A nanobody against molybdenum cofactor guanylyltransferase

A proline in a surface loop of molybdenum cofactor guanylyltransferase from Roseateles offers a binder both a ring to lean on and a backbone to hydrogen bond with. The starting nanobody uses both, and spreads onto nearby helices and strands. All structures and binding effects described here are predictions, and none is an experimental finding.

Target sequence: MRATALILCGGRATRMGGVDKPLQPFQGRALVHHVIERIAPQTGGRILISANRHLDDYRRLGHPVLPDPLPDFPGPLAGILAGLTALADARTASGPRLTDASDADGASPVDRGPDDRPPGDHSAGDRGPGDGNDRVGTDWLLVVGGDCPWLPTDLLDRLAAGLAPDHSAAMALGREAPGEPLRPQPLASLIHVRHRAGLAAALDAGERRVEGWLRSLPLARVAFDRPADERAFANINDRSELERLERLDRG

Starting nanobody: QVQLQESGGGLVQAGGSLRLSCAASRSLSSSVIENWYRQPPGMQRELVATILGDDLTLYADSVKGRFTISRDRARNTVYLQMNSLKPEDTGVYYCNAHRFNAPAFKLLEYWGQGTQVTVSS

A model of the two together, with the target as the first chain:
Amino acid sequence: MRATALILCGGRATRMGGVDKPLQPFQGRALVHHVIERIAPQTGGRILISANRHLDDYRRLGHPVLPDPLPDFPGPLAGILAGLTALADARTASGPRLTDASDADGASPVDRGPDDRPPGDHSAGDRGPGDGNDRVGTDWLLVVGGDCPWLPTDLLDRLAAGLAPDHSAAMALGREAPGEPLRPQPLASLIHVRHRAGLAAALDAGERRVEGWLRSLPLARVAFDRPADERAFANINDRSELERLERLDRG
Amino acid sequence: QVQLQESGGGLVQAGGSLRLSCAASRSLSSSVIENWYRQPPGMQRELVATILGDDLTLYADSVKGRFTISRDRARNTVYLQMNSLKPEDTGVYYCNAHRFNAPAFKLLEYWGQGTQVTVSS
């Protein structure tokens, strides 16, 4: 499966003395840098960052930064809406963009696909699944938090493998510490772009919780219960926990 | 290259109305996120209203019910209708657009120059 990642770095819930937690140092680099290292191989480097403050600091990480499109509704759903909107743009970018010829955004008249052949004219068996629009975008958004430095390196593959044909979203069930029960991890989720309009309507109706919204979708719940997963969904809540987790990572 | 130009600002009495316009120099895709921001005197710029690519609209609580964002694709123009204006609505209003360039995987961002709105008590 091909997906674009959205790393959620916004919101007042990320508290470490009034500064953005994803920008706090962890092992000599920002926390979010470690999340990027875990996620980038899984998405082929296709990463969007959701943030509302310190935008230039996040831009220096080398990925597009999306501010929230919802002014007074703090929380991760606004960032997710921005990410789904960006995916919708990507799906339409191969269409009538040629009418804006000589645009500095990379569109040109020569991109119209010369000499379109009849649909049945396949001279080679090289039509790989999902390759028709690989240059323009994906149908799936992988949502992760900017404060989880040990996310599974196979997160996308396992979420995607859990999808039944009638599912259009997946959410990890994981442990927040060794020995704890599996719990919903709504900021480790995979969402189909078709849910953009429904999310906007849910936000307008007052929904603010990611898990609450995800439960309204055709949702796969995917257990991350292997020994390697025991701390994969740990996050960092304050400075002393950051120091404790740095010691564990070295061990 | 896209340029955004605001117009329609001015001085108005409290309770009055204004309609701001944001004209784009070229057509933007229907999937663009287009925004109105305002900067009150001595304060930071704040998001006021958003229109998404398929004409879904979102508003700041402080303006909900009084302001309406809309789009005319034929004229490449986004509007902000501001009714029941209050002195606290005073500020410089900026239009903004985000367009995702999928082939380059880059966000393109455009800003207008701003138009002054002054609401007297």
């Amino acid at each position: 499966m091909r997906a674009t990642a959205l790393i959620l770095c916004g919101g007042r819930a990320t508290r470490m003395g009034g500064v953005d937690k994803p920008l706090q140092p962890f092992q000599g680099r920002a926390l979010v840098h470690h999340v990027i290292e875990r996620i980038a191989p899984q998405t082929g480097g296709r990463i969007l960052i959701s943030a509302n403050r310190h935008l230039d600091d996040y831009r220096r990480l080398g990925h597009p930064v999306l501010p929230d499109p919802l002014p007074d509704f703090p929380g991760p759903l606004a960032g997710i809406l921005a990410g789904l909107t960006a995916l919708a743009d990507a799906r339409t970018a191969s269409g009538p963009r040629l009418t804006d010829a000589s645009d500095a955004d990379g569109a040109s008249p020569v991109d119209r696909g010369p000499d379109d052949r009849p649909p049945g004219d396949h001279s080679a068996g090289d039509r790989g699944p999902g390759d028709g629009n690989d240059r323009v975008g994906t149908d799936w958004l992988l949502v992760v938090g900017g404060d989880c430095p040990w996310l599974p390196t196979d997160l996308l593959d396992r979420l995607a493998a859990g999808l039944a044909p009638d599912h259009s979203a997946a959410m990890a069930l994981g442990r927040e510490a060794p020995g704890e029960p599996l719990r919903p991890q709504p900021l480790a989720s995979l969402i189909h772009v078709r849910h953009r309009a429904g999310l906007a309507a849910a936000l307008d109706a007052g929904e603010r919780r990611v898990e609450g919204w995800l439960r309204s979708l055709p949702l796969a719940r995917v257990a991350f219960d292997r020994p390697a997963d025991e701390r994969a969904f740990a996050n960092i809540n304050d400075r002393s926990e950051l120091e404790r987790l740095e010691r564990l990572d070295r061990g | 290259q896209v340029q955004l130009q605001e117009s329609g600002g001015g001085l108005v009495q409290a309770g009055g109305s204004l309609r701001l316009s944001c004209a784009a120099s070229r057509s933007l895709s229907s999937s663009v996120i287009e925004n109105w921001y305002r900067q009150p005197p001595g304060m930071q710029r704040e998001l006021v209203a958003t229109i998404l690519g398929d004409d879904l609209t979102l508003y700041a609580d402080s303006v909900k019910g009084r302001f309406t964002i809309s789009r005319d694709r034929a004229r490449n123009t986004v509007y902000l209708q501001m009714n029941s204006l209050k002195p606290e609505d005073t500020g410089v209003y900026y239009c903004n657009a985000h367009r995702f360039n999928a082939p380059a995987f880059k966000l393109l961002e455009y800003w207008g120059q701003g138009t002054q709105v002054t609401v007297s008590s």

Numbering runs sequentially along each chain, with no antibody scheme. The proline is target Pro69. Every mutation is in the nanobody and is compared with the incumbent, the best design so far.

The first trial, Phe105Ile, scores far below the starting design. In CDR3, Phe105 rests against target Thr4, Arg46, Ile47, Leu48 and Pro64, whereas the variant has no reliable docked position. A broad, flat ring probably covers this patch in a way that a smaller branched side chain cannot.

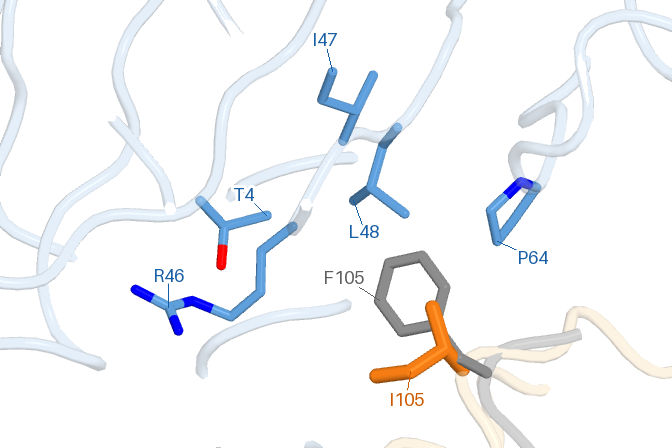
Phe105Ile near target Thr4, Arg46, Ile47, Leu48 and Pro64, with the old side chain gray, the new one orange and target residues blue. The close-ups each come from a single predicted structure, whose polar contacts are dashed; the text goes by what most predictions agree on, which may be fewer bonds.

Leu52Thr underperforms in silico. Leu52, in CDR2, touches Leu81 on a target helix, and with threonine the placement of the nanobody becomes uncertain. The shorter, more polar side chain may fail to reach and cover that leucine.

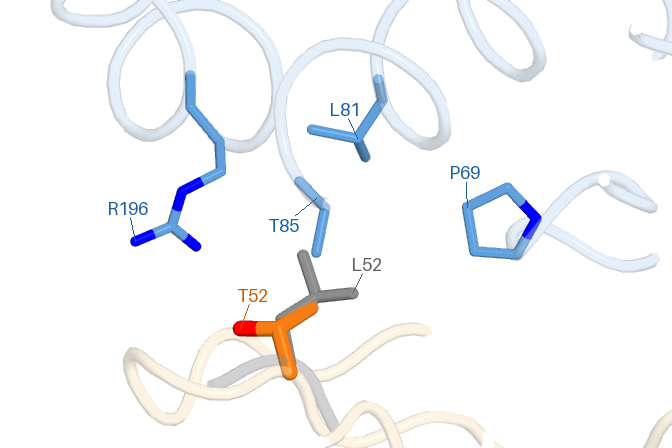
Leu52Thr, overlaid on the incumbent's pose, near target Pro69, Leu81, Thr85 and Arg196.

Phe100Leu scores about level with the incumbent, which stays. Phe100 of CDR3 meets target Leu48, Ala86 and Ala90. Leucine keeps the alanines but gives up Leu48, and the nanobody shifts, parting its Ala60 from target Pro71. An aromatic ring appears dispensable here.

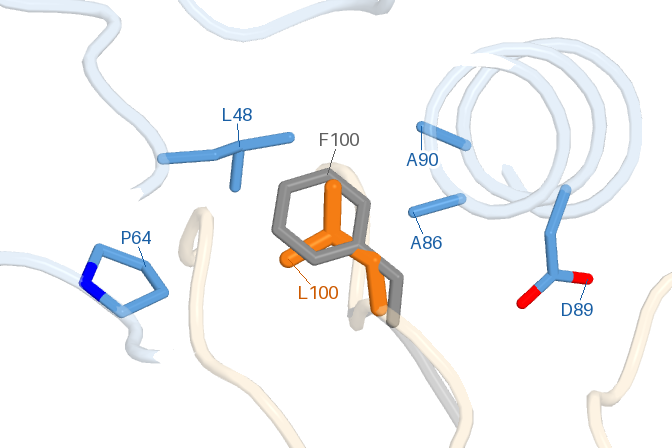
Phe100Leu with target Leu48, Ala86 and Ala90.

With Leu107Trp, the design falls far below the incumbent. Leu107 of CDR3 lies against target Leu66, and the tryptophan variant cannot be docked with confidence. The indole is plausibly too bulky for the space.

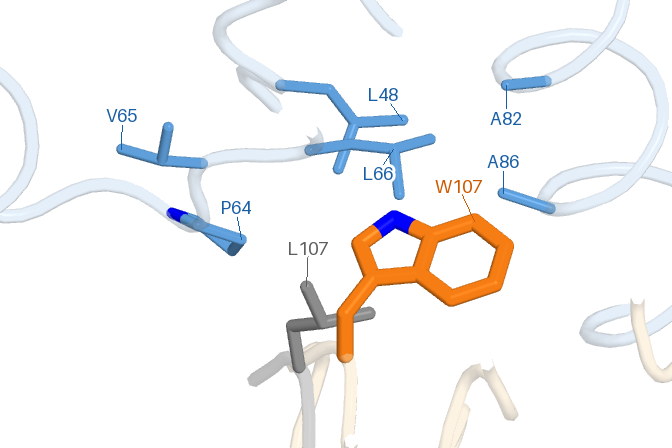
Leu107Trp near target Leu48, Leu66, Ala82 and Ala86.

Ser31Tyr also underperforms in silico by a wide margin. Ser31, in CDR1, nestles against target Asp89 and hydrogen bonds to it and to Thr92. No dependable complex emerges with tyrosine, whose hydroxyl sits beyond a large ring and probably cannot serve such close partners.

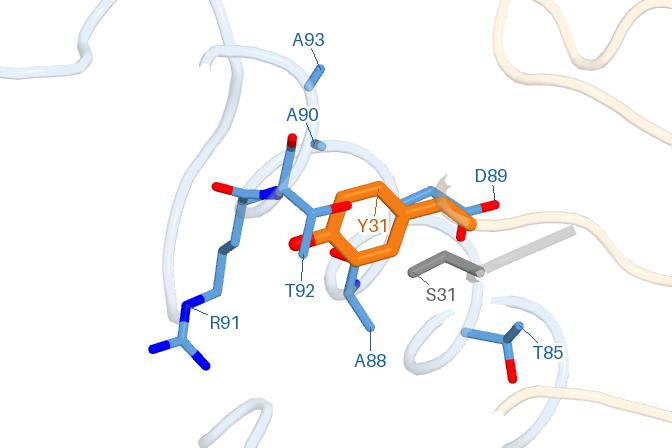
Ser31Tyr, overlaid on the incumbent's pose, near target Asp89 and Thr92.

Leu108Pro scores far below the incumbent. Leu108 has no persistent contact with the target, so lost packing does not explain why the predicted docking turns unreliable. Proline restricts the backbone and removes its amide hydrogen, which may distort CDR3.

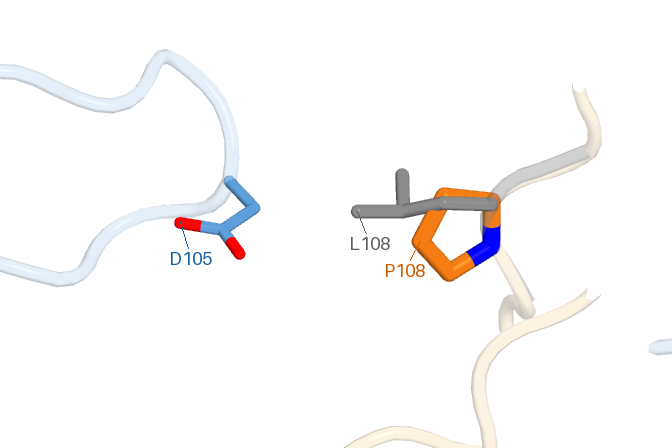
Leu108Pro, overlaid on the incumbent's pose, with target Asp105.

Leu52Pro underperforms heavily in silico. The original leucine's contact with target Leu81 gives way to a complex with no well-defined arrangement. Besides being short, proline may strain the CDR2 backbone, which would account for a larger penalty than threonine's.

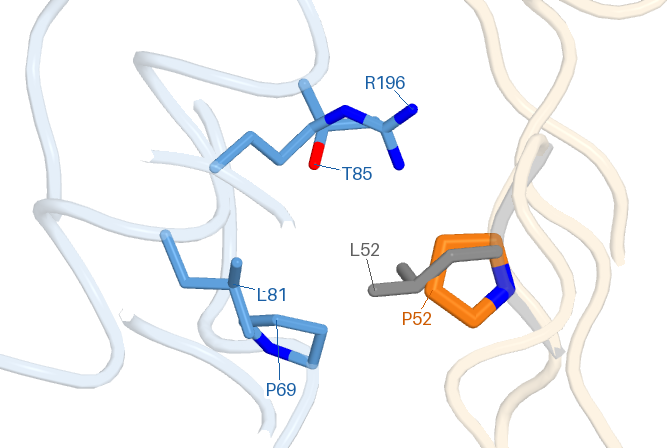
Leu52Pro, overlaid on the incumbent's pose, near target Pro69 and Leu81.

Leu52Ala scores below the incumbent, though less severely than proline. Again the docking is uncertain. Alanine is nonpolar and easy on the backbone, so the shortcoming common to these replacements seems to be too little reach toward target Leu81.

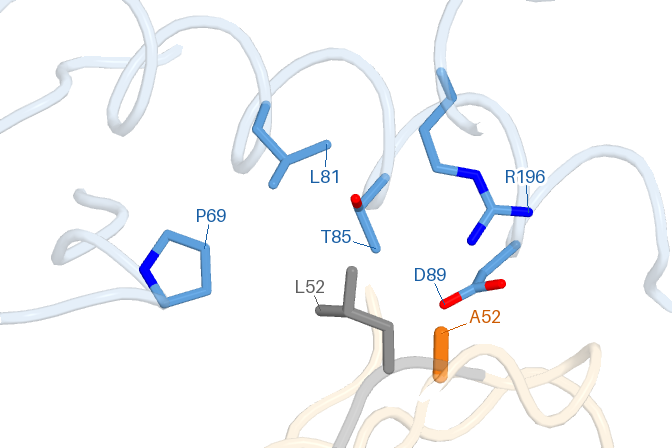
Leu52Ala near target Pro69, Leu81 and Thr85.

Phe100Ile lands far below the incumbent. Where phenylalanine meets target Leu48, Ala86 and Ala90, isoleucine yields no trustworthy fit. Its isomer leucine is tolerated, so shape is the likely cause: isoleucine branches next to the backbone and may crowd the loop or the facing helix.

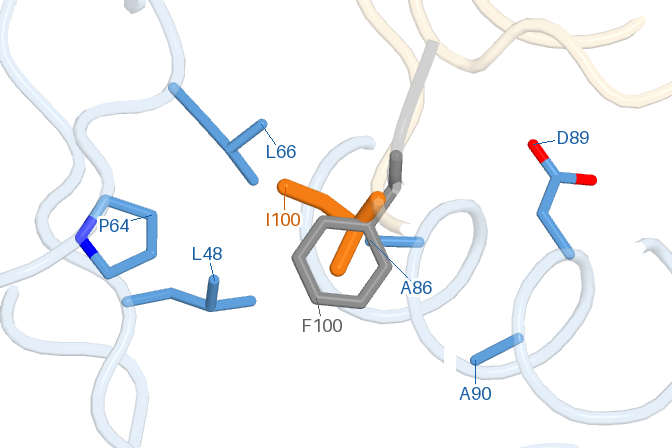
Phe100Ile with target Leu48, Ala86 and Ala90.

Pro103Asp outperforms the starting design in silico and becomes the incumbent. Pro103 of CDR3 only grazes target Arg135, and the aspartate finds no steady partner. As the nanobody resettles, its Leu58 gains target Pro69, while its Ile33, Leu56 and Lys64 lose target Thr85, Ala197 and a salt bridge to Asp204, respectively. These contacts do not explain the gain, although removing proline may let the loop relax.

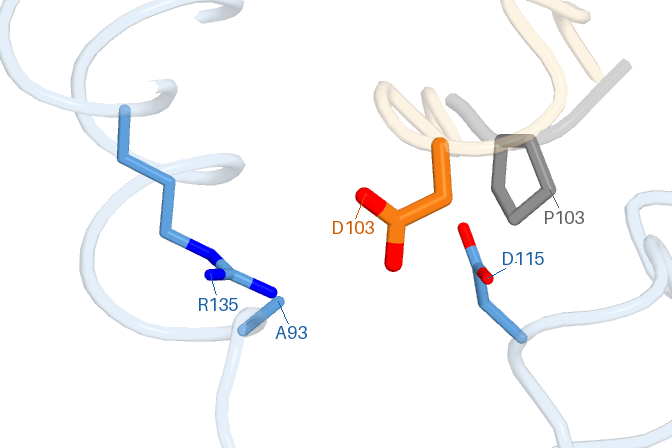
Pro103Asp with target Ala93, Asp115 and Arg135.

Asn101Phe scores above this new incumbent and is carried forward. Asn101 of CDR3 has no lasting target contact, but phenylalanine lies against target Pro96, Arg97 and Leu98. With a shift in pose, nanobody Ser30 also reaches Pro96, and nanobody Asp103 touches Arg97 and hydrogen bonds to the backbone of Leu98. The ring may give this stretch of target a nonpolar surface to settle on.

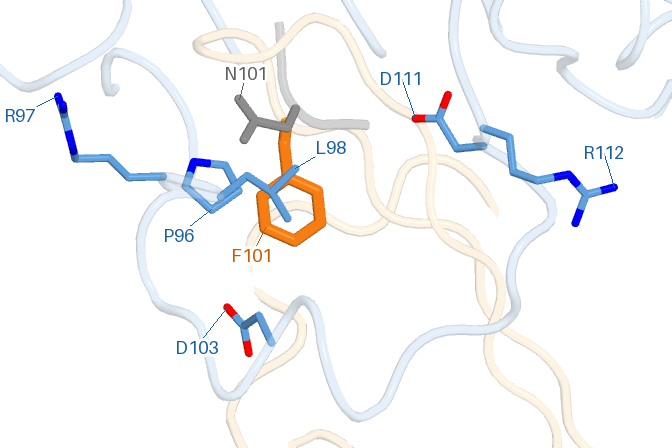
Asn101Phe with target Pro96, Arg97 and Leu98.

Thr50Ser makes essentially no difference in silico, and threonine is retained. Both residues, at this CDR2 position, touch target Pro69 and hydrogen bond to its backbone. Threonine's extra methyl group apparently adds little.

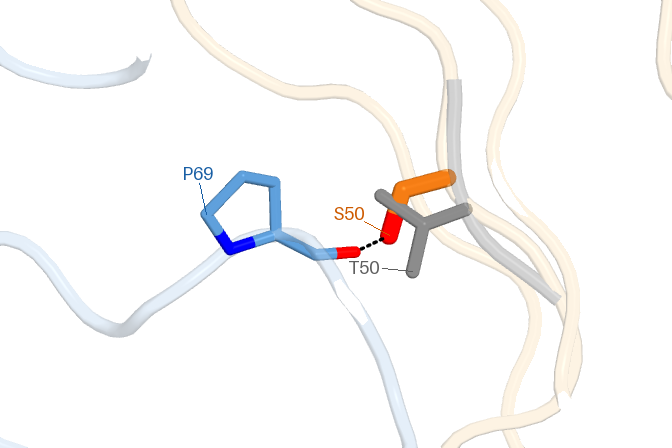
Thr50Ser beside target Pro69.

Leu56Ile outperforms the incumbent in silico and replaces it. By this stage Leu56 of CDR2 contacts target Leu81, Ala200 and Leu203, and isoleucine trades Leu203 for Arg196. The pose adjusts, giving nanobody Asp55 a salt bridge to Arg196 and bringing nanobody Val32 and Ala102 against target Asp89 and Val136, respectively. The different branching may seat CDR2 better against the helices.

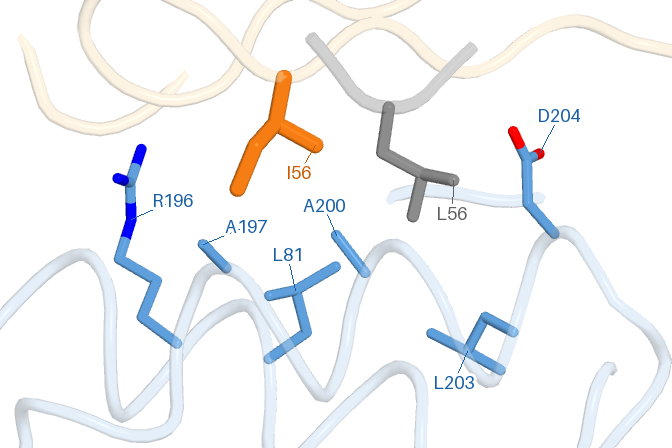
Leu56Ile with target Leu81, Arg196, Ala200 and Leu203.

Leu58Tyr scores below the incumbent. Leu58 of CDR2 covers target Pro69 and Leu70, whereas tyrosine lies on Pro71. Nanobody Ile33 and Leu52 gain target Pro67 and Ala82, respectively, but Val32 leaves target Asp89, Leu47 leaves Pro69, and Thr50 loses its hydrogen bond to the Pro69 backbone. The larger ring seems to lever the nanobody away from this proline.

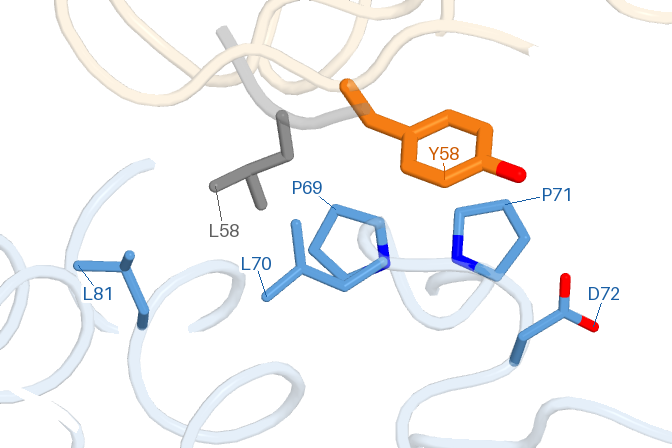
Leu58Tyr with target Pro69, Leu70 and Pro71.

Phe105Asp underperforms sharply in silico. The ring's contacts with target Thr4, Arg46, Ile47, Leu48 and Pro64 give way to uncertain docking, even though Arg46 could in principle pair with a carboxylate. Taken with isoleucine, this suggests that the patch needs broad nonpolar coverage.

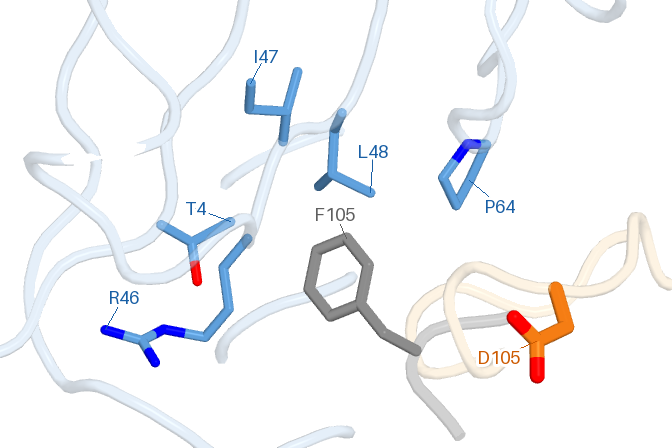
Phe105Asp, overlaid on the incumbent's pose, near target Arg46, Ile47 and Leu48.

The best design combines Pro103Asp, Asn101Phe and Leu56Ile. It scores far above the start, and its interface is predicted with confidence. Nanobody Asp103 now touches target Val136, and the contacts with target residues 96 to 98 no longer appear, so the lasting role of Phe101 is unclear.

Final nanobody: QVQLQESGGGLVQAGGSLRLSCAASRSLSSSVIENWYRQPPGMQRELVATILGDDITLYADSVKGRFTISRDRARNTVYLQMNSLKPEDTGVYYCNAHRFFADAFKLLEYWGQGTQVTVSS

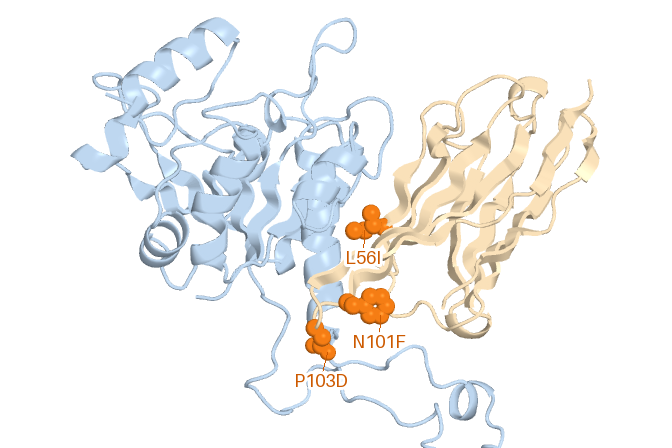
The final complex, with the target pale blue, the nanobody pale orange and the mutated side chains as orange spheres.

Against this target, the predictions favor a largely nonpolar interface. In CDR3 they favor phenylalanine at 105 on the patch around target Leu48, phenylalanine or leucine at 100 by Ala90, and leucine at 107 on Leu66. Aspartate at 103 and phenylalanine at 101 help for less certain reasons. In CDR2 they favor leucine at 52 and isoleucine at 56 against target Leu81, with leucine at 58 and a small hydroxyl side chain at 50 holding Pro69. Framework Leu47 covers the same loop. Modelled salt bridges join nanobody Asp55 and Glu109 to target Arg196 and Arg59, respectively, though neither is tested by mutation. The predictions disfavor large rings at nanobody positions 31, 58 and 107, smaller side chains at 52 and 105, isoleucine at 100, and proline at 52 or 108.